# Fitting a minibinder to a nuclear transport factor 2 family protein

The target, a nuclear transport factor 2 family protein from Actinomycetes: MGISSERDLVDFLVAYTRDMALSEEEPGVILDRYFVPDFQYRNDGLVIDRQRMIEHVRPVRKNVDRAAMAAGDRSGIEIHEALVREDRIAARWTLRTRLRKGRTFVAEVHMFGRLAPDGRIQRIDQLTRQLDEDR

The starting binder, 65 residues long: MNEKERKKLKKLFISVLKKNTDLSDEEIEDEAEDIVDDYYMSRFNGTKDFVKKYPELKEVYEKLQ

This is the structural model for those sequences.
């Protein structure tokens, strides 16, 4: 079963963000693990289809500083809230990705979503607030 | 994945950088590569931060949407 509890949602957020940024696994395989084929994803009003989600992964993986991620305090995802009720999910987290040339991407995300009957994600509507580095 | 479109986009950003900066050809090449990466990442994170970081690319960015 996919996501059915708060713990499942937290585990998904941790694994998904880590695997997309740091693994060698094909992004489409990762997406298929967690999302139904016809999922709907909207970020800040922008519709993000499967191709666009896949396209952003390679630049992320190319630019991530793996040593800094492994060594850095507060690197990665910090989950502030995660809620699951039936097929509804909601979460708020801060993501810190250490990038080459000493850059850091920092964003706070507010996410609402819906699950398909098999527990994979059918819909996400989220807002992303990029923060100044070193926050 | 779409290397053909990526190369086309990089060439476009190079032309804007040549017009708007005093960077060397090598510096422009490297900067354009980073900008293309930022473009693809911005399509996931929303458009406001790309134009804020690269205001000289606003018109080009809007045409690509």
């Amino acid at each position: 079963m996919g996501i059915s509890s708060e713990r499942d949602l937290v585990d998904f957020l941790v694994a998904y963000t880590r695997d997309m940024a740091l693994s060698e696994e094909e992004p489409g395989v990762i997406l298929d693990r967690y999302f139904v084929p016809d999922f709907q994803y909207r970020n800040d009003g922008l519709v993000i289809d499967r191709q666009r989600m896949i396209e952003h992964v390679r630049p992320v993986r190319k630019n991530v500083d793996r040593a800094a991620m492994a060594a850095g305090d507060r690197s990665g995802i910090e989950i502030h809230e995660a809620l699951v009720r039936e097929d509804r999910i909601a979460a708020r987290w801060t993501l810190r990705t250490r990038l080459r040339k000493g850059r850091t991407f920092v964003a706070e995300v507010h996410m609402f979503g819906r699950l398909a009957p098999d527990g994979r994600i059918q819909r996400i509507d989220q807002l992303t607030r990029q923060l100044d580095e070193d926050r | 994945m779409n290397e053909k479109e990526r190369k086309k986009l990089k060439k476009l950003f190079i032309s804007v950088l040549k017009k708007n900066t005093d960077l060397s050809d090598e510096e422009i090449e490297d900067e354009a590569e980073d900008i293309v990466d930022d473009y693809y990442m911005s399509r996931f994170n929303g458009t406001k931060d790309f134009v804020k970081k690269y205001p000289e690319l606003k018109e080009v960015y809007e045409k690509l949407q």

The target site combines nonpolar side chains, including Ile48, Met53, Pro59, Val60 and Phe105, with the positive charges of Arg52, Arg58, Lys62, Arg100, Lys101 and Arg103. The binder meets it mainly through the second of its three helices.

All structures and binding effects here, however plausible, are computed rather than measured. Each variant makes one mutation in the incumbent, the best design so far, and is compared with it.

## Helix 3 and the loop before it

Problem: What does isoleucine in place of Asp49 do in binder helix 3?

Solution: It is predicted to be beneficial, and this variant becomes the incumbent. Aspartate only grazes target Gln130, while isoleucine also brushes target Leu99 and Arg103. Nearby, binder Thr47 settles against target Phe105, and binder Lys48 gains a backbone hydrogen bond with target Gln130. The benefit may come from a better seated loop.

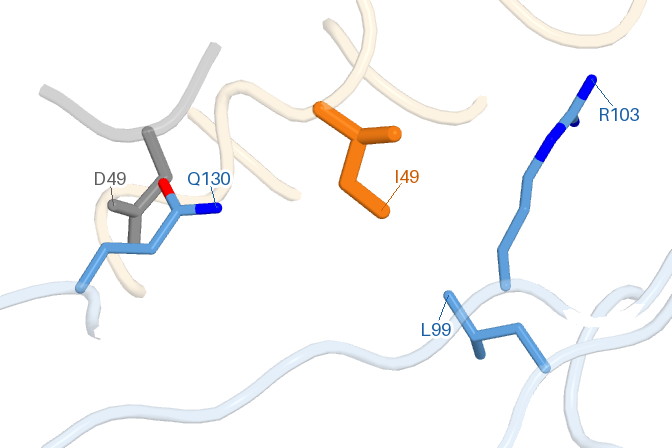
Isoleucine (orange) in place of Asp49 (gray), with target Leu99, Arg103 and Gln130 in blue and the old binder laid onto the new pose. Each close-up shows one of several predicted models, with close polar atoms joined by dashes; the text goes by what most predictions agree on, which may be fewer bonds.

Problem: Next door in the loop, how does glutamate fare in place of Lys48?

Solution: The charge reversal is predicted to be deleterious. The backbone bond with target Gln130 disappears, the binder shifts, and its Asp34 and Asp37 lose links to target Lys101 and Asn63, respectively. Even a backbone contact can apparently depend on the side chain.

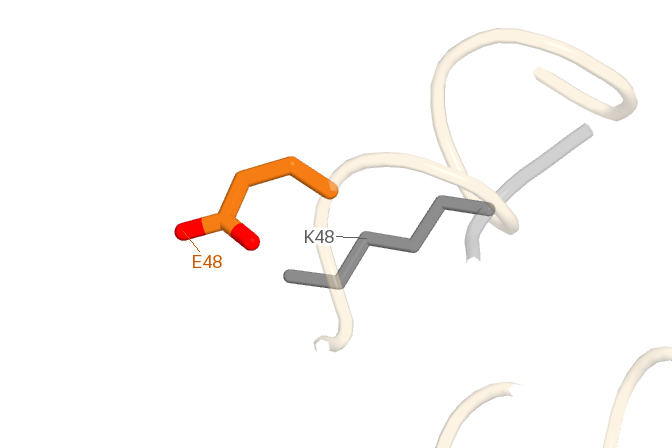
Glutamate in place of Lys48, overlaid in the new pose, with no target residue near enough to draw.

Problem: What about phenylalanine in place of Lys53, in helix 3?

Solution: The predicted effect is deleterious. Lysine has no lasting partner, whereas the ring lies against target Arg103. However, binder Asn45 leaves target Phe105, so the new contact may come at the expense of the fit elsewhere.

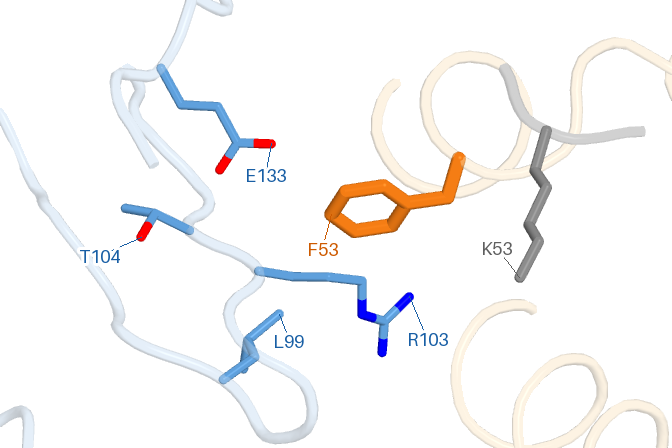
Phenylalanine in place of Lys53, overlaid beside target Leu99, Arg103, Thr104 and Glu133.

## Along helix 2 and into the loop

Problem: At the end of helix 2, what follows from leucine in place of Asn45?

Solution: This is predicted to be neutral, so asparagine stays. Either side chain rests on target Phe105. Gains elsewhere, including binder Met41 against target His56, may offset the loop's lost contacts with target Phe105 and Gln130.

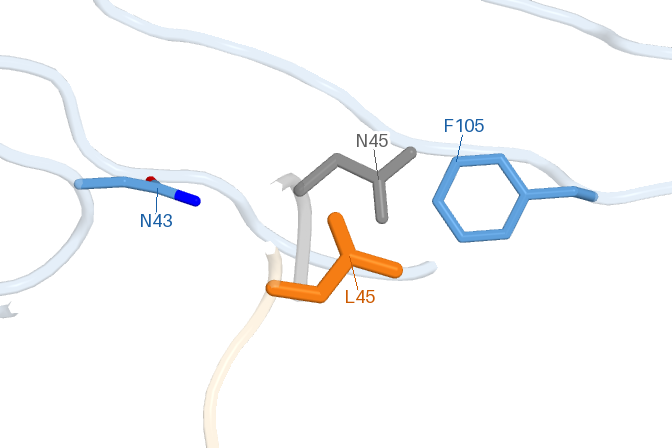
Leucine in place of Asn45, with target Asn43 and Phe105.

Problem: Earlier in that helix, how does glutamine do in place of Glu31?

Solution: Removing the charge is predicted to be deleterious. Neither residue holds on to the target, so direct contacts offer no explanation. The cost may be indirect, as the binder loses contacts with target Phe105 and Gln130.

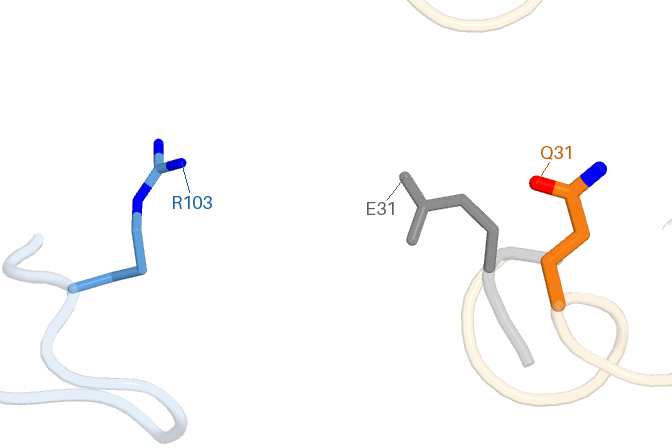
Glutamine in place of Glu31, with target Arg103.

Problem: What happens with lysine in place of Arg43, in helix 2?

Solution: Although it keeps the charge, the mutation is predicted to be deleterious. Arginine lies against target Arg52, despite their like charges, and forms a salt bridge with target Glu55. Lysine merely skims target Leu46, Ile48 and Arg52. Arginine's broad, flat tip probably provides a fit that charge alone cannot.

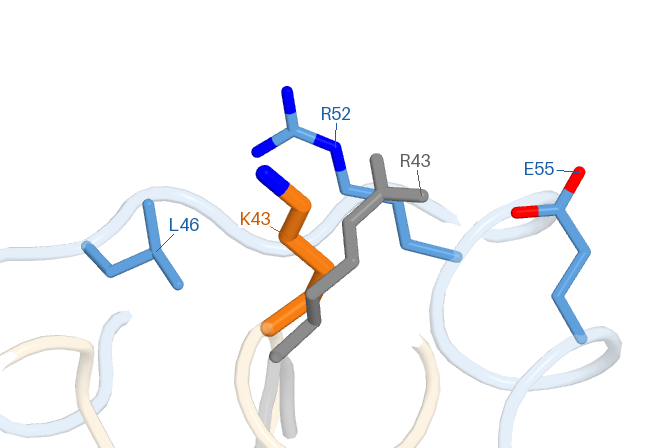
Lysine in place of Arg43, with target Leu46, Arg52 and Glu55.

Problem: How does the loop take asparagine in place of Gly46?

Solution: The prediction is neutral, and glycine remains. A glancing contact with target Asn43 gives way to a hydrogen bond with target Asp44. Such a bond may only repay the cost of taking both partners away from water.

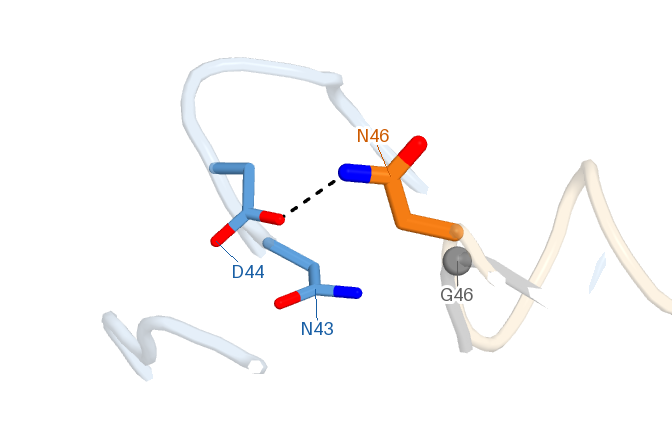
Asparagine in place of Gly46, with target Asn43 and Asp44.

Problem: Back in helix 2, what comes of glutamate in place of Tyr40?

Solution: This too is predicted to be neutral and is not kept. Tyrosine covers target Glu55 and Pro59, while glutamate retains only the proline contact. The aromatic ring seems dispensable here.

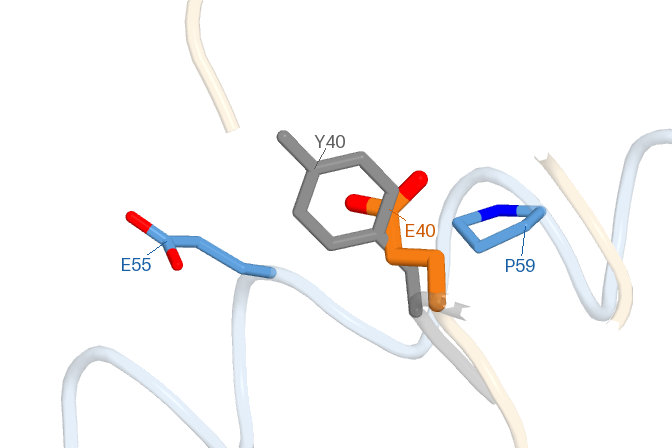
Glutamate in place of Tyr40, with target Glu55 and Pro59.

Problem: And one residue along, arginine in place of Met41?

Solution: That variant is predicted to be deleterious. Both side chains reach target Pro59 and Val60, but arginine brings a positive charge near target Arg103, and binder Phe44 loses target Met53. An uncharged side chain likely suits this nonpolar patch and its basic surroundings better.

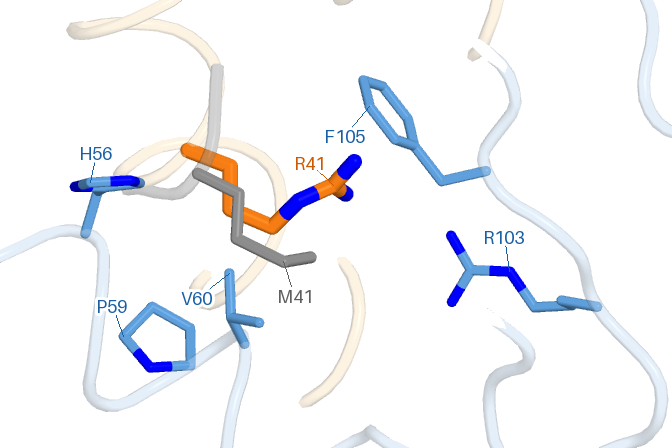
Arginine in place of Met41, with target His56, Pro59, Val60, Arg103 and Phe105.

Problem: What is the effect of asparagine in place of Asp34, midway along helix 2?

Solution: A deleterious effect is predicted. Salt bridges with target Arg100 and Lys101 are replaced by a hydrogen bond to that arginine. Since the shape is similar and other contacts hold, the negative charge appears to be what matters.

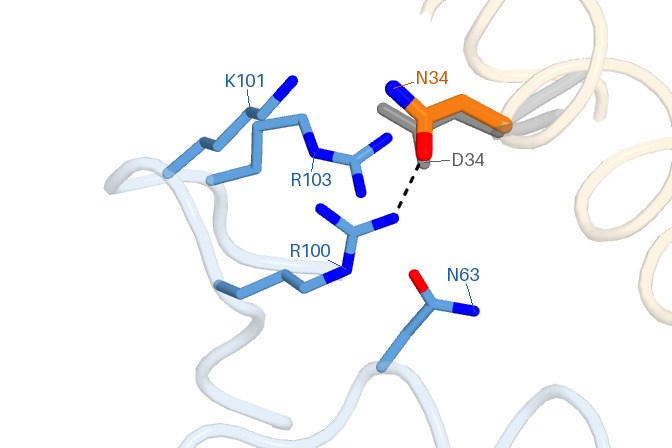
Asparagine in place of Asp34, with target Asn63, Arg100, Lys101 and Arg103.

## Charged positions on helices 2 and 3

Problem: In helix 3, how does isoleucine perform in place of Lys52?

Solution: It is predicted to be deleterious. Lysine forms a salt bridge with target Asp132, whereas isoleucine just brushes target Gln130, probably too little to replace the charge pair.

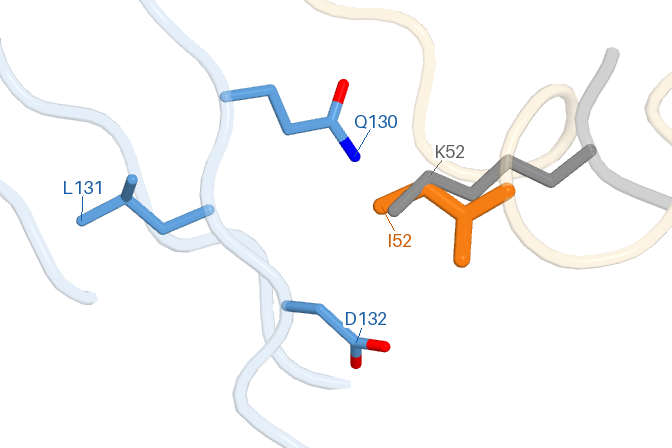
Isoleucine in place of Lys52, with target Gln130, Leu131 and Asp132.

Problem: In helix 2, what does tyrosine bring in place of Glu33?

Solution: Here the prediction is deleterious. Tyrosine both leans on target Lys62 and hydrogen bonds to it, but gives up glutamate's salt bridge. That lysine seems better served by an opposite charge.

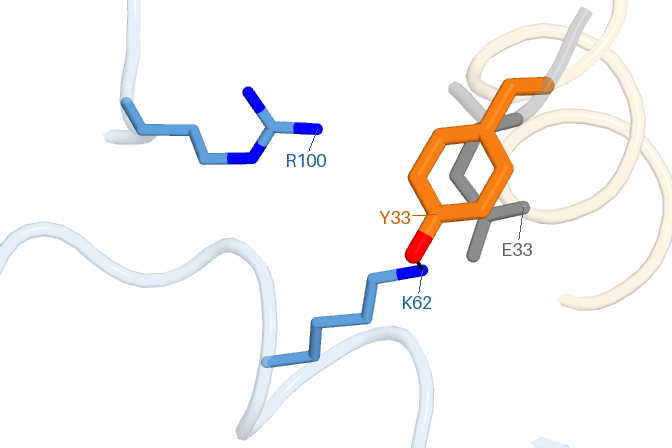
Tyrosine in place of Glu33, with target Lys62 and Arg100.

Problem: Further along helix 2, what about phenylalanine in place of Asp38?

Solution: This is predicted to be strongly beneficial, and the variant becomes the incumbent. Asp38 pairs with target Arg103 in the starting design but has no stable partner once Ile49 is present. The ring lies against target Leu99 and Arg103, and binder Met41 also reaches that leucine. Burying this surface plausibly outweighs binder Phe44's lost contacts with target Tyr41 and Asn43.

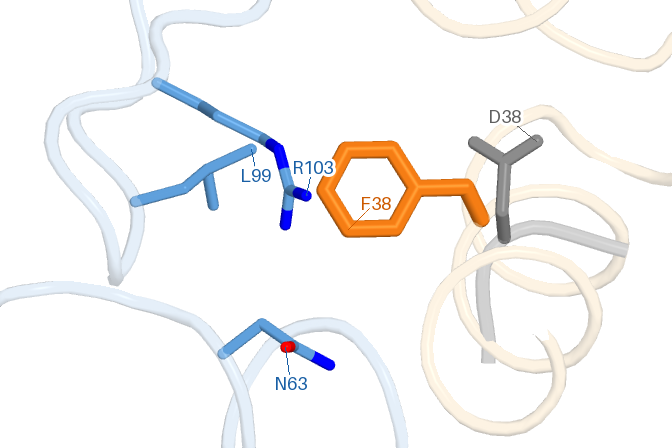
Phenylalanine in place of Asp38, with target Asn63, Leu99 and Arg103.

## The tail and the end of helix 2

Problem: At the binder's C terminus, what does leucine do in place of Gln65?

Solution: A strongly deleterious effect is predicted. Glutamine sits against target Leu46, which leucine hardly reaches, and binder Tyr40 loses target Pro59. These modest changes do not readily explain so large an effect.

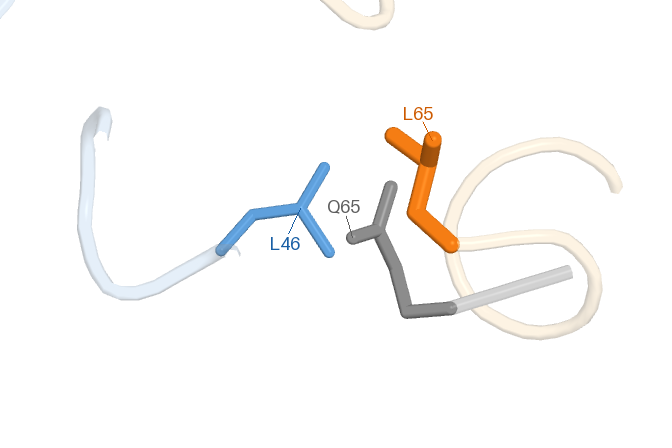
Leucine in place of Gln65, with target Leu46.

Problem: With Phe38 now in the binder, how does leucine fare in place of Asn45?

Solution: This time it is predicted to be strongly deleterious. In this incumbent, asparagine hydrogen bonds to target Asp44. Leucine instead meets target Phe105, the binder shifts, and its Phe38 loses target Leu99 and Arg103. A previously neutral mutation seems to turn costly by displacing the ring.

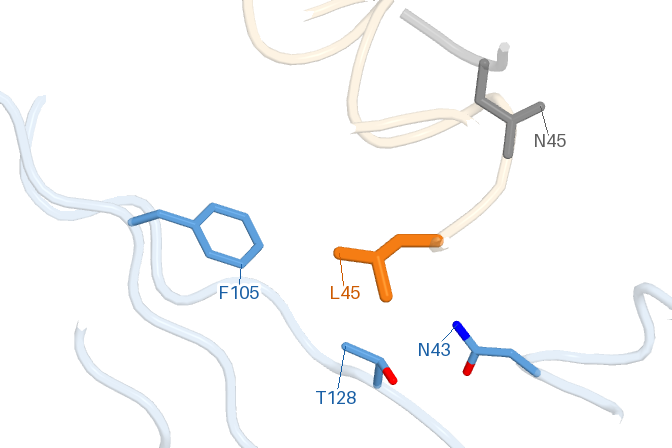
Leucine in place of Asn45, overlaid beside target Asn43, Phe105 and Thr128.

Problem: What follows from valine in place of the neighboring Phe44?

Solution: The smaller residue is predicted to be beneficial and joins the incumbent. By this stage phenylalanine rests only on target Arg52. Valine nestles among target Ile48, Arg52, Met53 and His56 and restores the backbone hydrogen bond with target Asn43. Less bulk may let the helix seat more snugly.

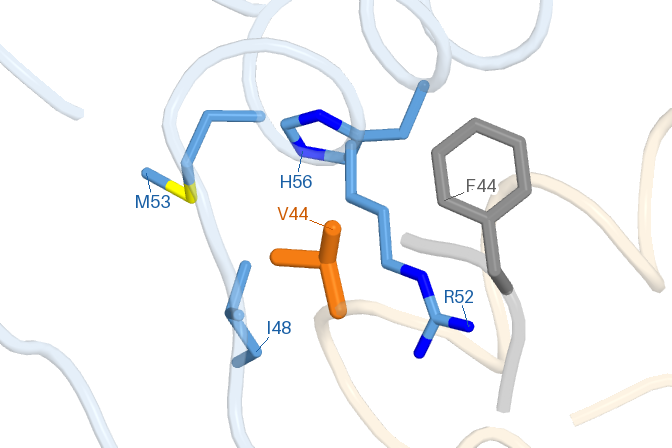
Valine in place of Phe44, overlaid beside target Ile48, Arg52, Met53 and His56.

## Helix 3 and its flanking loops

Problem: In a binder carrying Phe38 and Val44, what does glutamate do in place of Lys48?

Solution: The prediction is now strongly deleterious. Both packing and the backbone bond with target Gln130 vanish, while binder Phe38 loses target Asn63 and Leu99. Glutamate detaches this position in both backgrounds, suggesting that lysine helps anchor the loop.

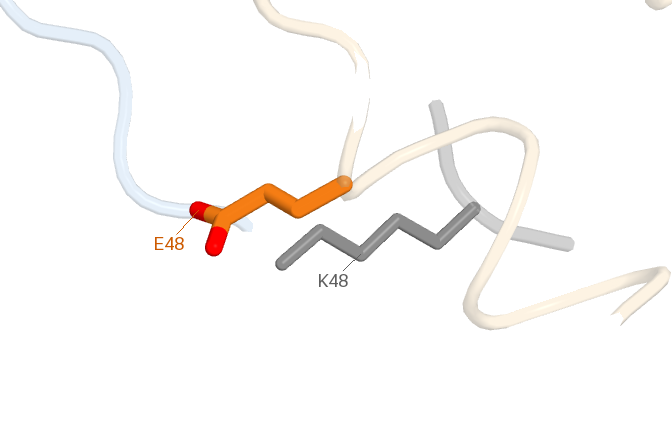
Glutamate in place of Lys48, overlaid in the new pose, with no target residue within drawing range.

Problem: And phenylalanine in place of Lys53, in this same incumbent?

Solution: Again it is predicted to be deleterious. Unlike lysine, the ring reaches target Arg103, but binder Asp34 loses its salt bridge to that arginine, and binder Phe38 and Met41 lose target Asn63. As before, the added contact may disturb more useful ones.

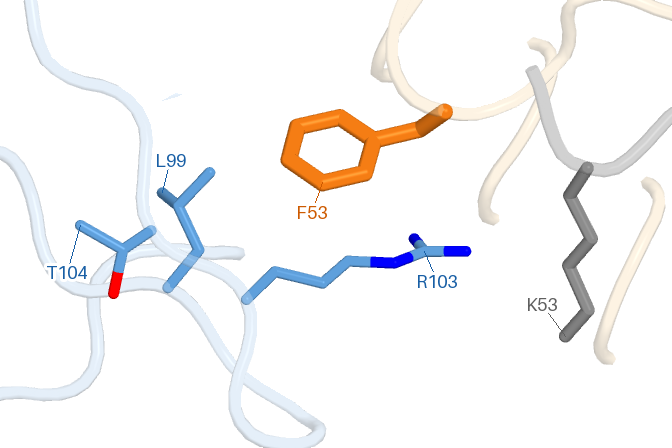
Phenylalanine in place of Lys53, overlaid beside target Leu99, Arg103 and Thr104.

Problem: Just past helix 3, what comes of tryptophan in place of Tyr54?

Solution: The larger ring is predicted to be strongly deleterious. Neither residue has a lasting target contact, yet binder Tyr40, Met41 and Lys48 lose packing with target Pro59, Asn63 and Gln130, respectively. The binder's own fold may be disturbed, though the contacts cannot establish this.

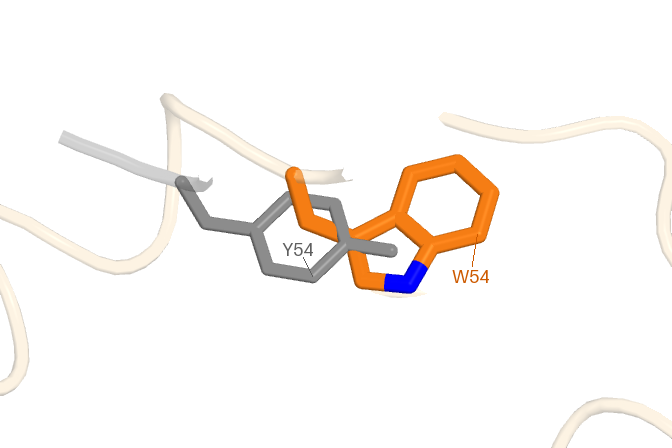
Tryptophan in place of Tyr54, with no target residue near enough to draw.

## The whole interface

The best design carries Phe38, Val44 and Ile49. Together these mutations are predicted to be strongly beneficial relative to the start, and the interface is modelled with confidence.

Its sequence: MNEKERKKLKKLFISVLKKNTDLSDEEIEDEAEDIVDFYYMSRVNGTKIFVKKYPELKEVYEKLQ

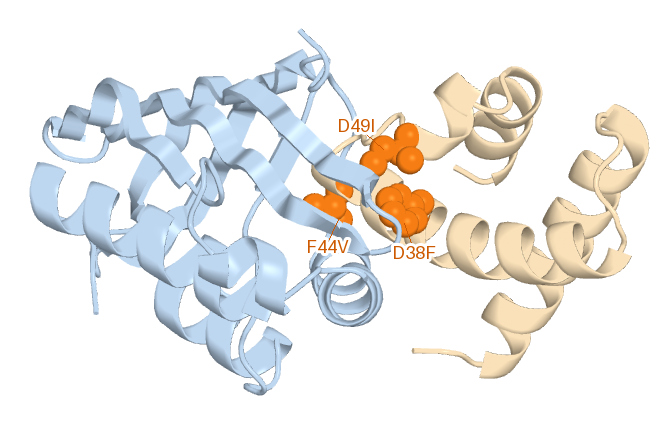
The final complex, with the target pale blue, the binder pale orange and the mutated side chains as orange spheres.

The predictions favor a nonpolar face on binder helix 2: an aromatic ring at 38 against target Leu99 and Arg103, methionine at 41 over target Pro59 and Val60, and, with that ring present, compact valine at 44 beside target Ile48 and Met53. Around this face they favor acids at binder positions 33 and 34 for target Lys62, Arg100 and Lys101, arginine at 43 for target Glu55, and lysine at 52 for target Asp132. Near target Gln130, they favor binder Lys48 followed by nonpolar Ile49.

They argue against a positive charge at binder position 41, an acid at 48, phenylalanine at 53 and leucine at 45 once Phe38 is present. They also favor keeping binder Glu31, Tyr54 and Gln65 over the replacements tried, even though these residues make little or no contact with the target.